Biochemist: The target is an Rrf2 family protein from Peptococcus, possibly just one domain of it: MKISTKGRYGLRVLIDLAERNTSEERETLRAISERQQITVKYLEQIMVPLLHAGYVRSYRGHSGGYVLSKASSEIYVGDVIRTMEGSLAPVSCLEANVDACPMANECPTRSLWEGLEKIIAAYLDQITVADLVDHTVAEYELVRIQENRA

Our starting design is a 78-residue minibinder: GGASDEDAEDFVAYAFNTILYWKSRKINGEEPDEEDEEATEETRARLRAEILTMPMDPEERAFLLDLLNEFEALLDAQ

In silico complex, binder last:
């Protein structure tokens, strides 16, 4: 399984809004579309779940105007991806609401994939949108995960 | 210009932004703010009628109607 366009663009929208969070200007879908090279139609699809999850809010009706509704330092990448994609699971048999593999608890590789999901979650759940804006993600390298193996 | 392709796209954007504004305030428990149009029975009915009558891609119309229906379900739930 891979992070889809929906998850990637959801993050880019939040980064775009975070970069402009210091002004009282709200951002229109058209302005975001031009900066991020995402069609307005696709932004509409992205904004609905972001608003429902409480990451963005709208200021104005007919002309639009979107801002973050949380500080970018309080928005974790893993949570955004779960909102946009449903889960962080690397294989479908770990996902809720999907019929499990016929072997279920007898699957010889299930523990492998659960371990991978935990590593993915451990990485993404420590990174915030503010970290992406500040370009500090490289400091969250796998050193912490390796230390946990001892 | 007037009722051009640009006017149809402008209406779709207007309708989307209006419904999302109403949903945003309802979801976040915010009071009506400023001079923005409120989501009264009259304003919702007017918007629905406009969505049903403006020329637009059927998929966009369905999307807007679903959004409006979801918002009205929020109103009924509370």
């Amino acid at each position: 399984m891979k992070i889809s366009t929906k998850g990637r663009y959801g993050l880019r929208v939040l980064i775009d809004l975070a970069e402009r969070n210091t002004s009282e200007e709200r951002e229109t879908l058209r302005a975001i579309s031009e900066r991020q090279q995402i069609t307005v139609k696709y932004l509409e699809q992205i904004m609905v779940p972001l608003l429902h999850a409480g990451y963005v809010r709208s200021y104005r009706g007919h002309s639009g105007g979107y801002v973050l509704s949380k500080a970018s330092s309080e928005i974790y990448v893993g949570d955004v991806i779960r909102t946009m994609e449903g889960s962080l699971a690397p294989v479908s048999c770990l996902e809720a609401n999907v019929d499990a593999c016929p072997m279920a608890n007898e699957c010889p590789t299930r523990s492998l994939w659960e371990g991978l999901e935990k590593i993915i979650a451990a990485y993404l759940d420590q990174i915030t949108v503010a970290d992406l804006v500040d370009h500090t993600v490289a400091e969250y390298e796998l050193v912490r995960i390796q230390e946990n193996r001892a | 210009g007037g009722a051009s392709d640009e006017d149809a796209e402008d209406f779709v954007a207007y309708a989307f932004n209006t419904i999302l504004y109403w949903k945003s305030r309802k979801i976040n428990g915010e009071e009506p703010d400023e001079e923005d149009e409120e989501a009264t029975e009259e304003t919702r009915a007017r918007l629905r009628a406009e969505i049903l009558t403006m020329p637009m891609d059927p998929e966009e119309r369905a999307f807007l109607l679903d959004l409006l229906n979801e918002f009205e379900a929020l109103l009924d739930a509370q």

Where do they meet?

Structural biologist: Every structure and binding effect here is a model prediction, not an experimental finding. The binder's first helix lays F16 and L20 against a largely nonpolar target patch formed by L29, M47, V48, L51 and Y66, while its Y21 and S24 meet the target strand around S58. From the third helix, F63 rests on target E44 and Q45, and L67 on V48. Binder E30 and D57 form salt bridges with target R57 and K41, respectively.

Biochemist: The first trial combines V12Y, Y14H, K23I and F63L. Does that give better affinity than the starting design?

Structural biologist: No, predicted affinity is far poorer, and no reliable binding position emerges. Beforehand, binder Y14 rests on target H62 and F63 on E44 and Q45, while V12 only grazes E44, and K23 grazes V48 and L51. Shrinking the rings or crowding position 12 could each matter, but their effects can't be separated. The starting design remains the current lead.

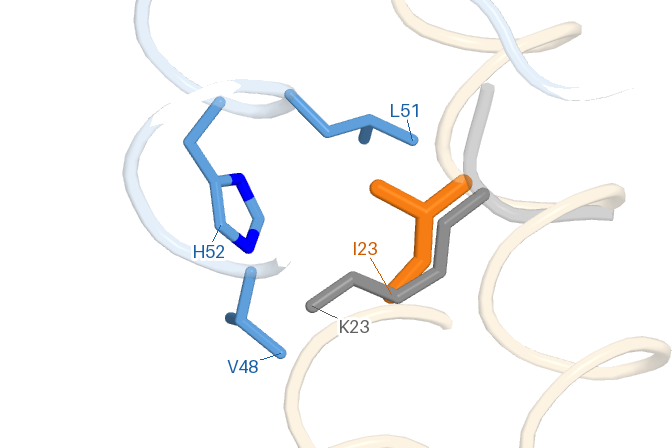
K23I near target V48, L51 and H52, with the old side chain gray, the new one orange and target residues blue. The close-ups each come from a single predicted structure, whose polar contacts are dashed; the text goes by what most predictions agree on, which may be fewer bonds.

Biochemist: Are A8L, L20A, I27V and L67F together harmful or helpful?

Structural biologist: Helpful, by prediction, and all four carry forward. Binder L20 lay against target M47, L51 and Y66; the smaller alanine keeps only Y66. V27 settles on H52, which isoleucine merely brushed, F67 keeps the V48 contact, and position 8 stays off the interface. Binder F16 now reaches M47 and F63 reaches V48, while contacts with target G61, H62 and G64 fade. Smaller side chains may let the helix reseat, though no single mutation can take the credit.

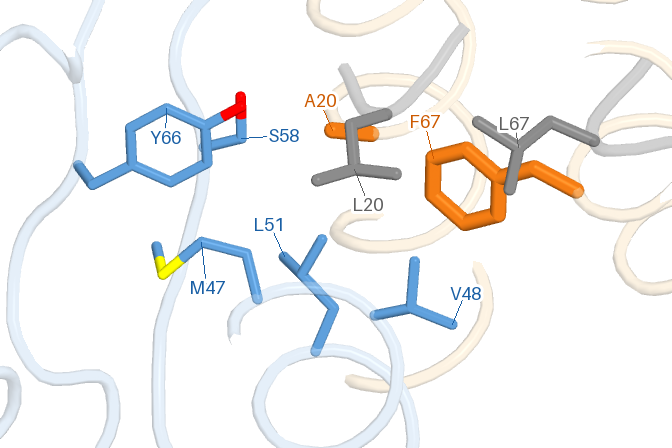
L20A and L67F beside target M47, V48, L51 and Y66.

Biochemist: How would you categorise N28L: affinity-enhancing, reducing or neutral?

Structural biologist: Affinity-enhancing in the model, so it joins the current lead. Near the end of the binder's first helix, asparagine hydrogen-bonded to target S69. Leucine gives that up and nestles against G54, R57 and S69. Binder A20 also gains L51, and R25 hydrogen-bonds to the target's S58 backbone. Burying nonpolar surface here seems worth more than a hydrogen bond that water could equally supply.

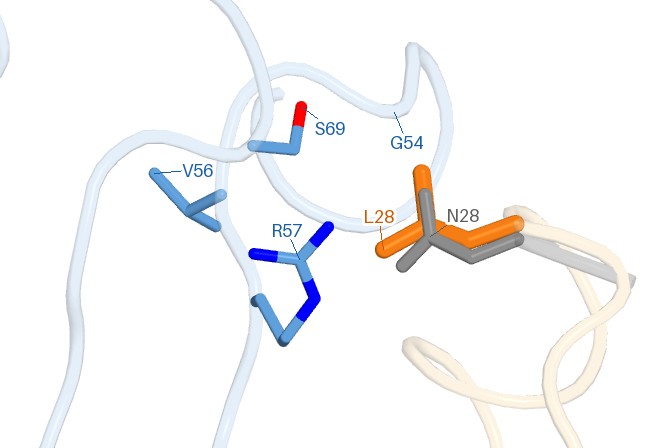
N28L among target G54, V56, R57 and S69.

Biochemist: Would you expect F16L, S24N, E60R and F63Y to help the binder engage?

Structural biologist: No, they should hinder it severely; the model can't place the binder reliably. In the current lead, F16 spans target L29, E44, M47 and V48, S24 hydrogen-bonds to the S58 backbone, and F63 covers E44, Q45 and V48. Smaller, bulkier or more polar replacements could upset those fits, and R60 on the binder brings positive charge near target K41. Any could contribute.

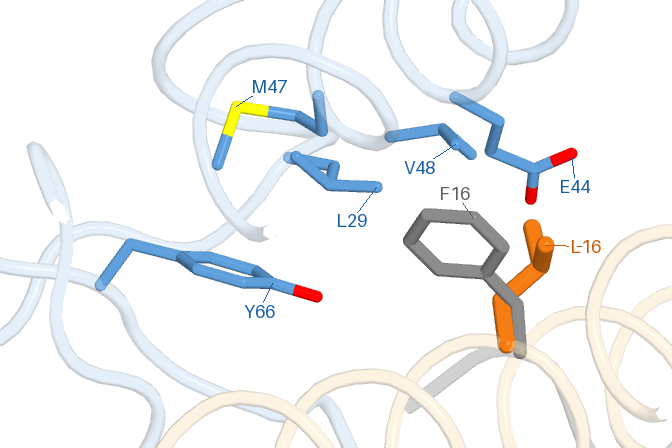
F16L, overlaid on the earlier pose, with target L29, E44, M47 and V48.

Biochemist: Could F16Y, A20E, D36N and E60K cost the binder some grip?

Structural biologist: Yes, the predicted grip loosens drastically, leaving no dependable pose. Tyrosine adds a hydroxyl at the largely nonpolar F16 site, and glutamate puts charge where A20 meets target L51 and Y66. Both could be costly to bury. The binder also loses the acids beside target R60 and K41, so the cause stays open.

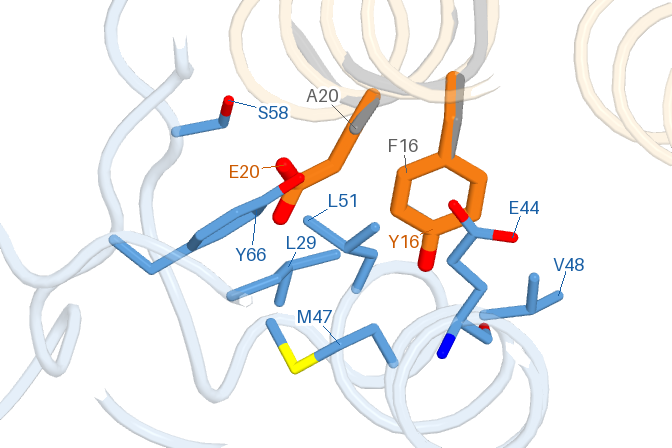
F16Y and A20E, overlaid on the earlier pose, near target M47, V48, L51 and Y66.

Biochemist: Quick question: does D7E make it bind better?

Structural biologist: No, predicted binding stays about the same. Position 7, early in the first helix, makes no lasting target contact with either acid, so the extra methylene has little to act on. We keep aspartate.

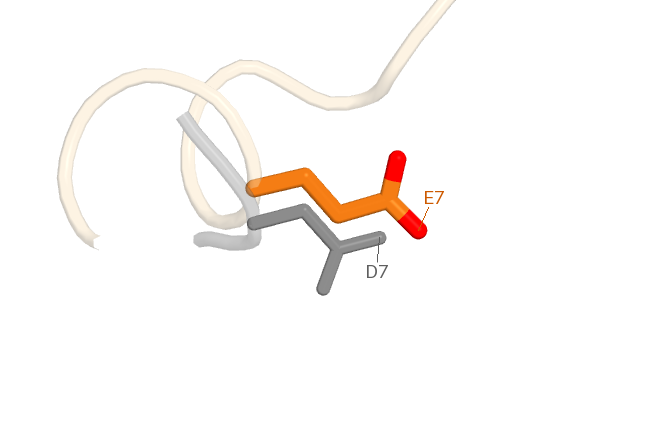
D7E, with no target residue close enough to draw.

Biochemist: Does Y21L give better affinity than the current lead?

Structural biologist: No, computed affinity is much poorer, with no convincing pose. Binder Y21 lies against target Y59 and R60. A broad aromatic ring suits such neighbours, and leucine probably can't reproduce its flat face or reach. Since this mutation comes alone, it points directly to the tyrosine.

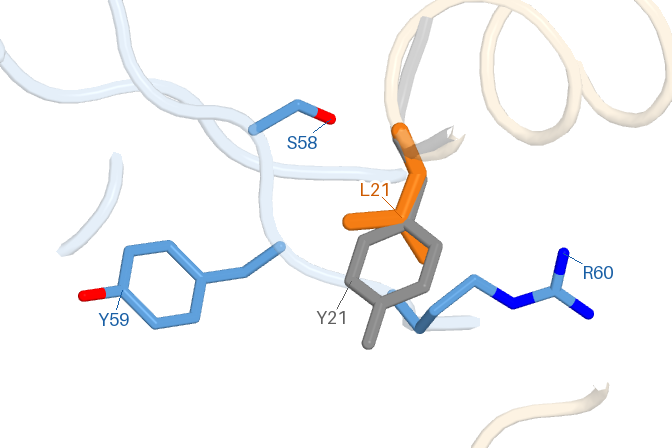
Y21L, overlaid on the earlier pose, beside target S58, Y59 and R60.

Biochemist: Is F67D harmful or helpful to the complex?

Structural biologist: Very harmful in the prediction, which no longer settles on a binding position. F67, on the binder's third helix, covers target V48. Both leucine and phenylalanine have made that contact, so the likely problem is putting a short, charged side chain against a nonpolar one.

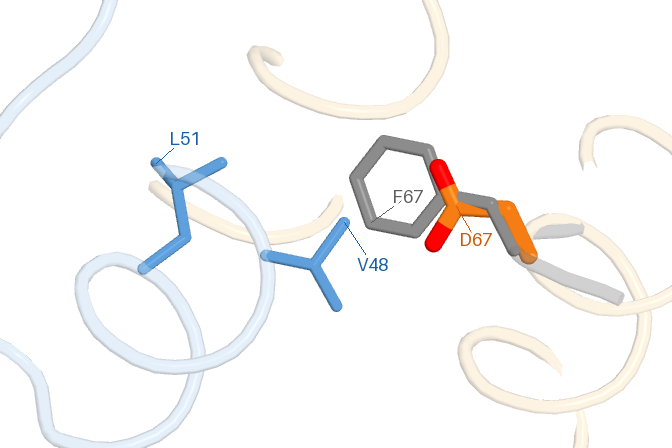
F67D, overlaid on the earlier pose, near target V48 and L51.

Biochemist: Which category does E60D fall into?

Structural biologist: Affinity-neutral, as modelled. Binder E60 only skims target K41, whereas aspartate forms a salt bridge with it. That brings no evident gain, perhaps because water competes well for charges at the interface's edge. The current lead keeps glutamate.

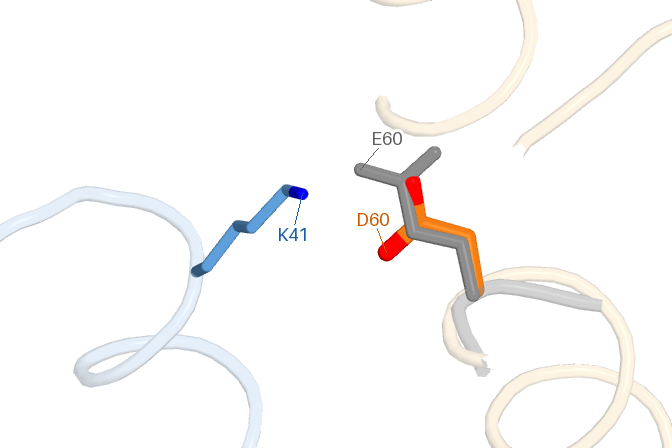
E60D beside target K41.

Biochemist: Would you expect S24D to help engagement?

Structural biologist: No, it should hinder it badly, and no trustworthy pose remains. Binder S24 tucks against target R57 and S58 and hydrogen-bonds to the S58 backbone. An acid near arginine might sound attractive, but aspartate is larger, costly to strip of water and unable to donate a hydrogen bond as serine does. The spot seems to favor a small hydroxyl.

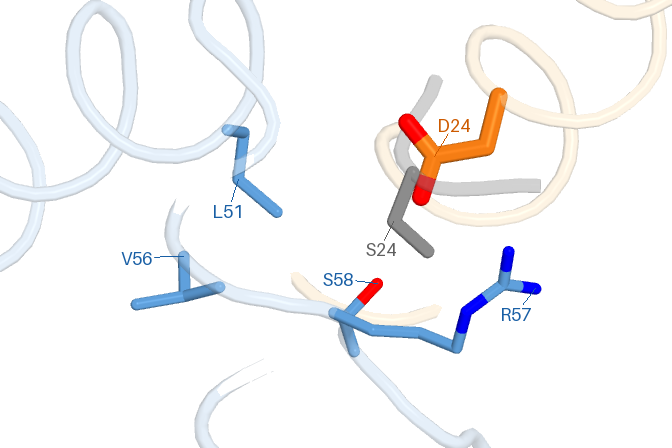
S24D among target L51, V56, R57 and S58.

Biochemist: Could E30A cost some grip?

Structural biologist: Yes, the modelled grip loosens greatly. From the loop after the first helix, binder E30 lies along target R57 and forms a salt bridge with it; alanine hardly reaches it. The binder also loses R25's hydrogen bond to target S58 and D36's contact with target R60. Unlike the pairing at position 60, this one appears to steady the surrounding interface.

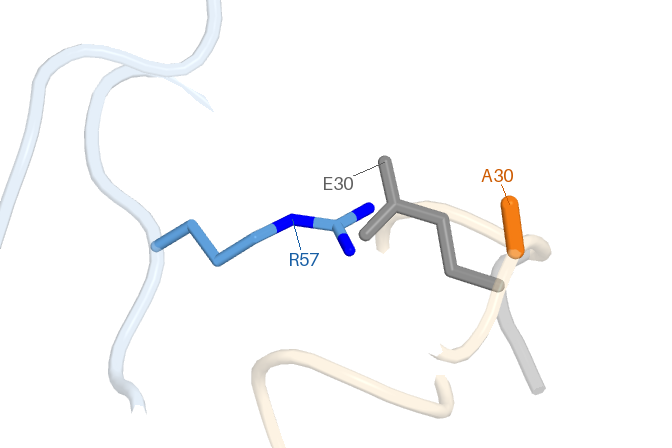
E30A beside target R57.

Biochemist: Do F16T, N17D, K23R and L28F make it bind better?

Structural biologist: No, it is predicted to bind far worse, without a credible pose. Threonine removes most of F16's nonpolar bulk. The other mutations alter binder N17's hydrogen bond to target Y66, K23's to H52, and L28's fit against G54, R57 and S69. With so much changed, I can't single one out.

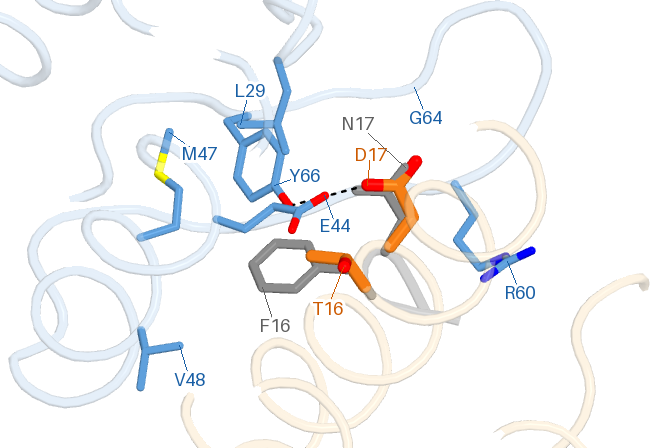
F16T and N17D near target L29, M47, V48, R60 and Y66.

Biochemist: Do F16H, R25H, L28E and F67M improve on the current lead's affinity?

Structural biologist: No, expected affinity is far poorer, and the binder finds no clear placement. Histidine and glutamate bring polarity to the surfaces that F16 and L28 cover, which plausibly hurts. Binder R25's bond to the target's S58 backbone and F67's ring on V48 are replaced too, so those explanations remain untested individually.

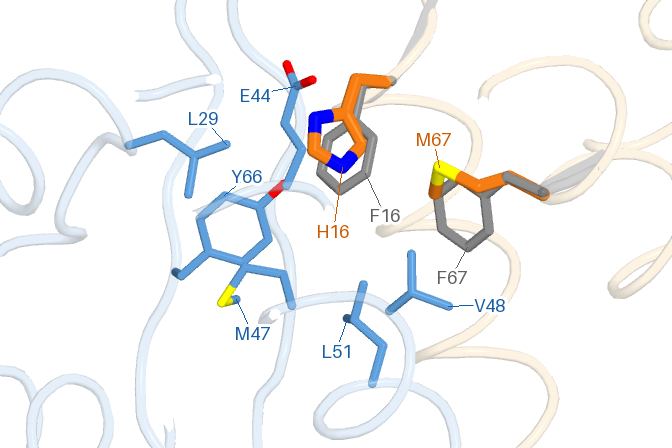
F16H and F67M, overlaid on the earlier pose, with target L29, M47, V48 and L51.

Biochemist: Harmful or helpful: F16L, T18L, D36Y and F67L?

Structural biologist: Strongly harmful, according to the model, with no stable answer for where the binder sits. Both rings that meet target V48 from positions 16 and 67 shrink, while binder T18 and D36, each against target R60, become bulkier and less polar. Leucine at 67 was compatible with the starting pose, which makes the others more suspect without convicting any.

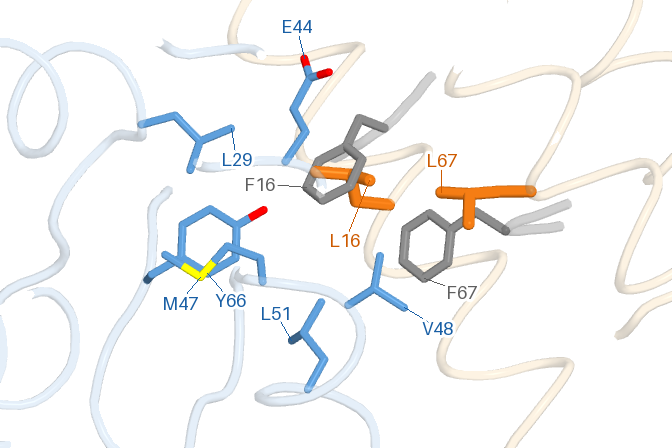
F16L and F67L near target L29, M47, V48 and L51.

Biochemist: How would you categorise Y14W, S24P, L28R and E30R?

Structural biologist: Sharply affinity-reducing in the prediction, with no pose to rely on. Binder Y14 only brushes target R60, but proline removes S24's hydroxyl and may distort the helix. Arginines at 28 and 30 would face target R57 with like charge. Losing S24 or E30 was already costly alone, which fits this result.

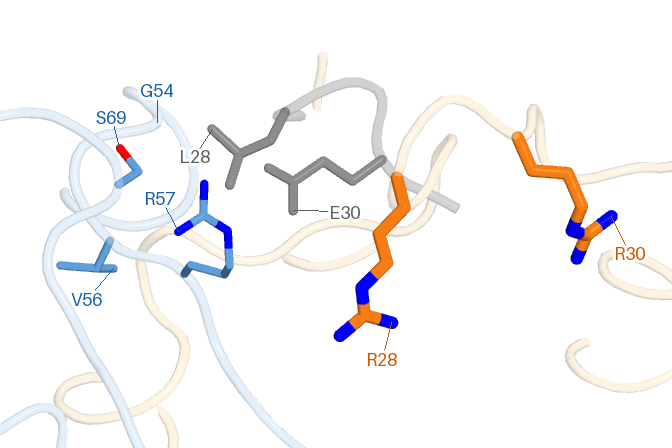
L28R and E30R, overlaid on the earlier pose, near target G54, R57 and S69.

Biochemist: Would you expect R25N to help it engage?

Structural biologist: No, predicted engagement seems unaffected. Binder R25 hydrogen-bonds to the target's S58 backbone, while asparagine holds no regular contact. A20's packing on target L51 and E30's on R57 also lapse, although the E30 salt bridge survives. The contacts don't explain why these losses cost so little. Arginine stays.

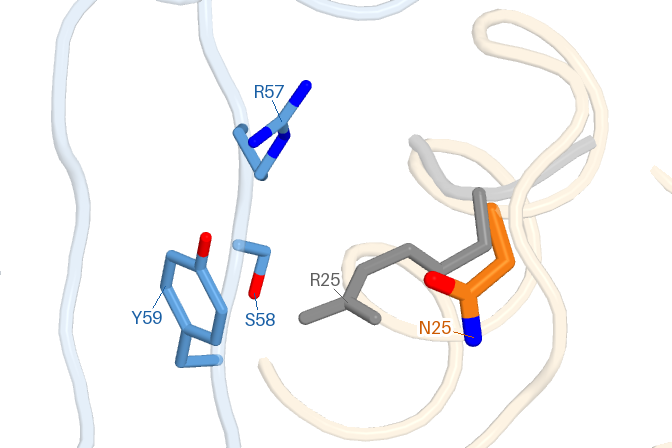
R25N near target R57, S58 and Y59.

Biochemist: Could E60L cost it some grip?

Structural biologist: No, the computed grip stays about as before, and the mutation isn't kept. Leucine drops glutamate's faint contact with target K41. With glutamate, aspartate and leucine faring alike, binder position 60 seems to contribute little.

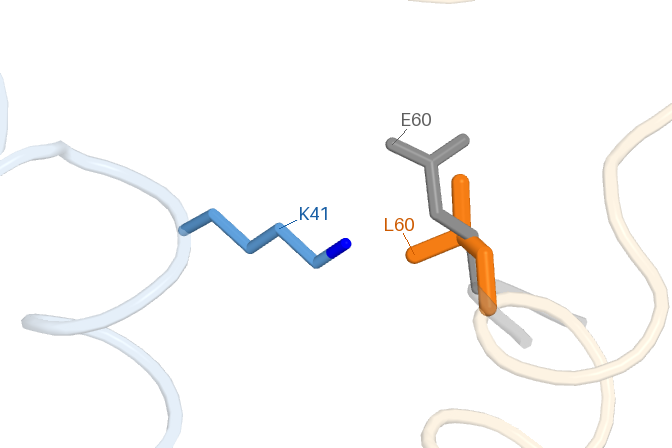
E60L near target K41.

Biochemist: Which design is best overall?

Structural biologist: The one carrying A8L, L20A, I27V, N28L and L67F. It has a confidently modelled interface and is predicted to bind far better than the start: GGASDEDLEDFVAYAFNTIAYWKSRKVLGEEPDEEDEEATEETRARLRAEILTMPMDPEERAFLLDFLNEFEALLDAQ

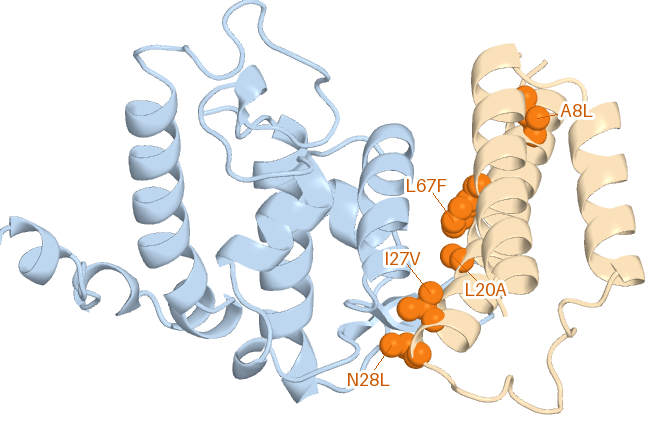
The final complex, with the target pale blue, the binder pale orange and side chains that differ from the start as orange spheres.

Biochemist: So what does this target want from a binder?

Structural biologist: The predictions favor nonpolar cover around target M47 and V48, supplied by binder F16, F63 and F67, with a small A20 against L51 and Y66. Every replacement of F16 fared badly, though always alongside other mutations, and A20 and F67 likewise arrived in a group.

The clearest evidence lies along the target's strand and adjoining loops. There the predictions favor an aromatic Y21 against Y59 and R60, a small hydroxyl at binder 24 for the S58 backbone, leucine at 28 against G54, R57 and S69, and an acid at 30 to pair with R57. Binder N17 and K23 add hydrogen bonds to target Y66 and H52, though neither was tested alone.

They argue against aspartate at 24 or 67, swapping Y21's ring for leucine, and removing E30's charge. Binder positions 7, 25 and 60 tolerate the single mutations tried, so an added or lost contact there need not change predicted affinity.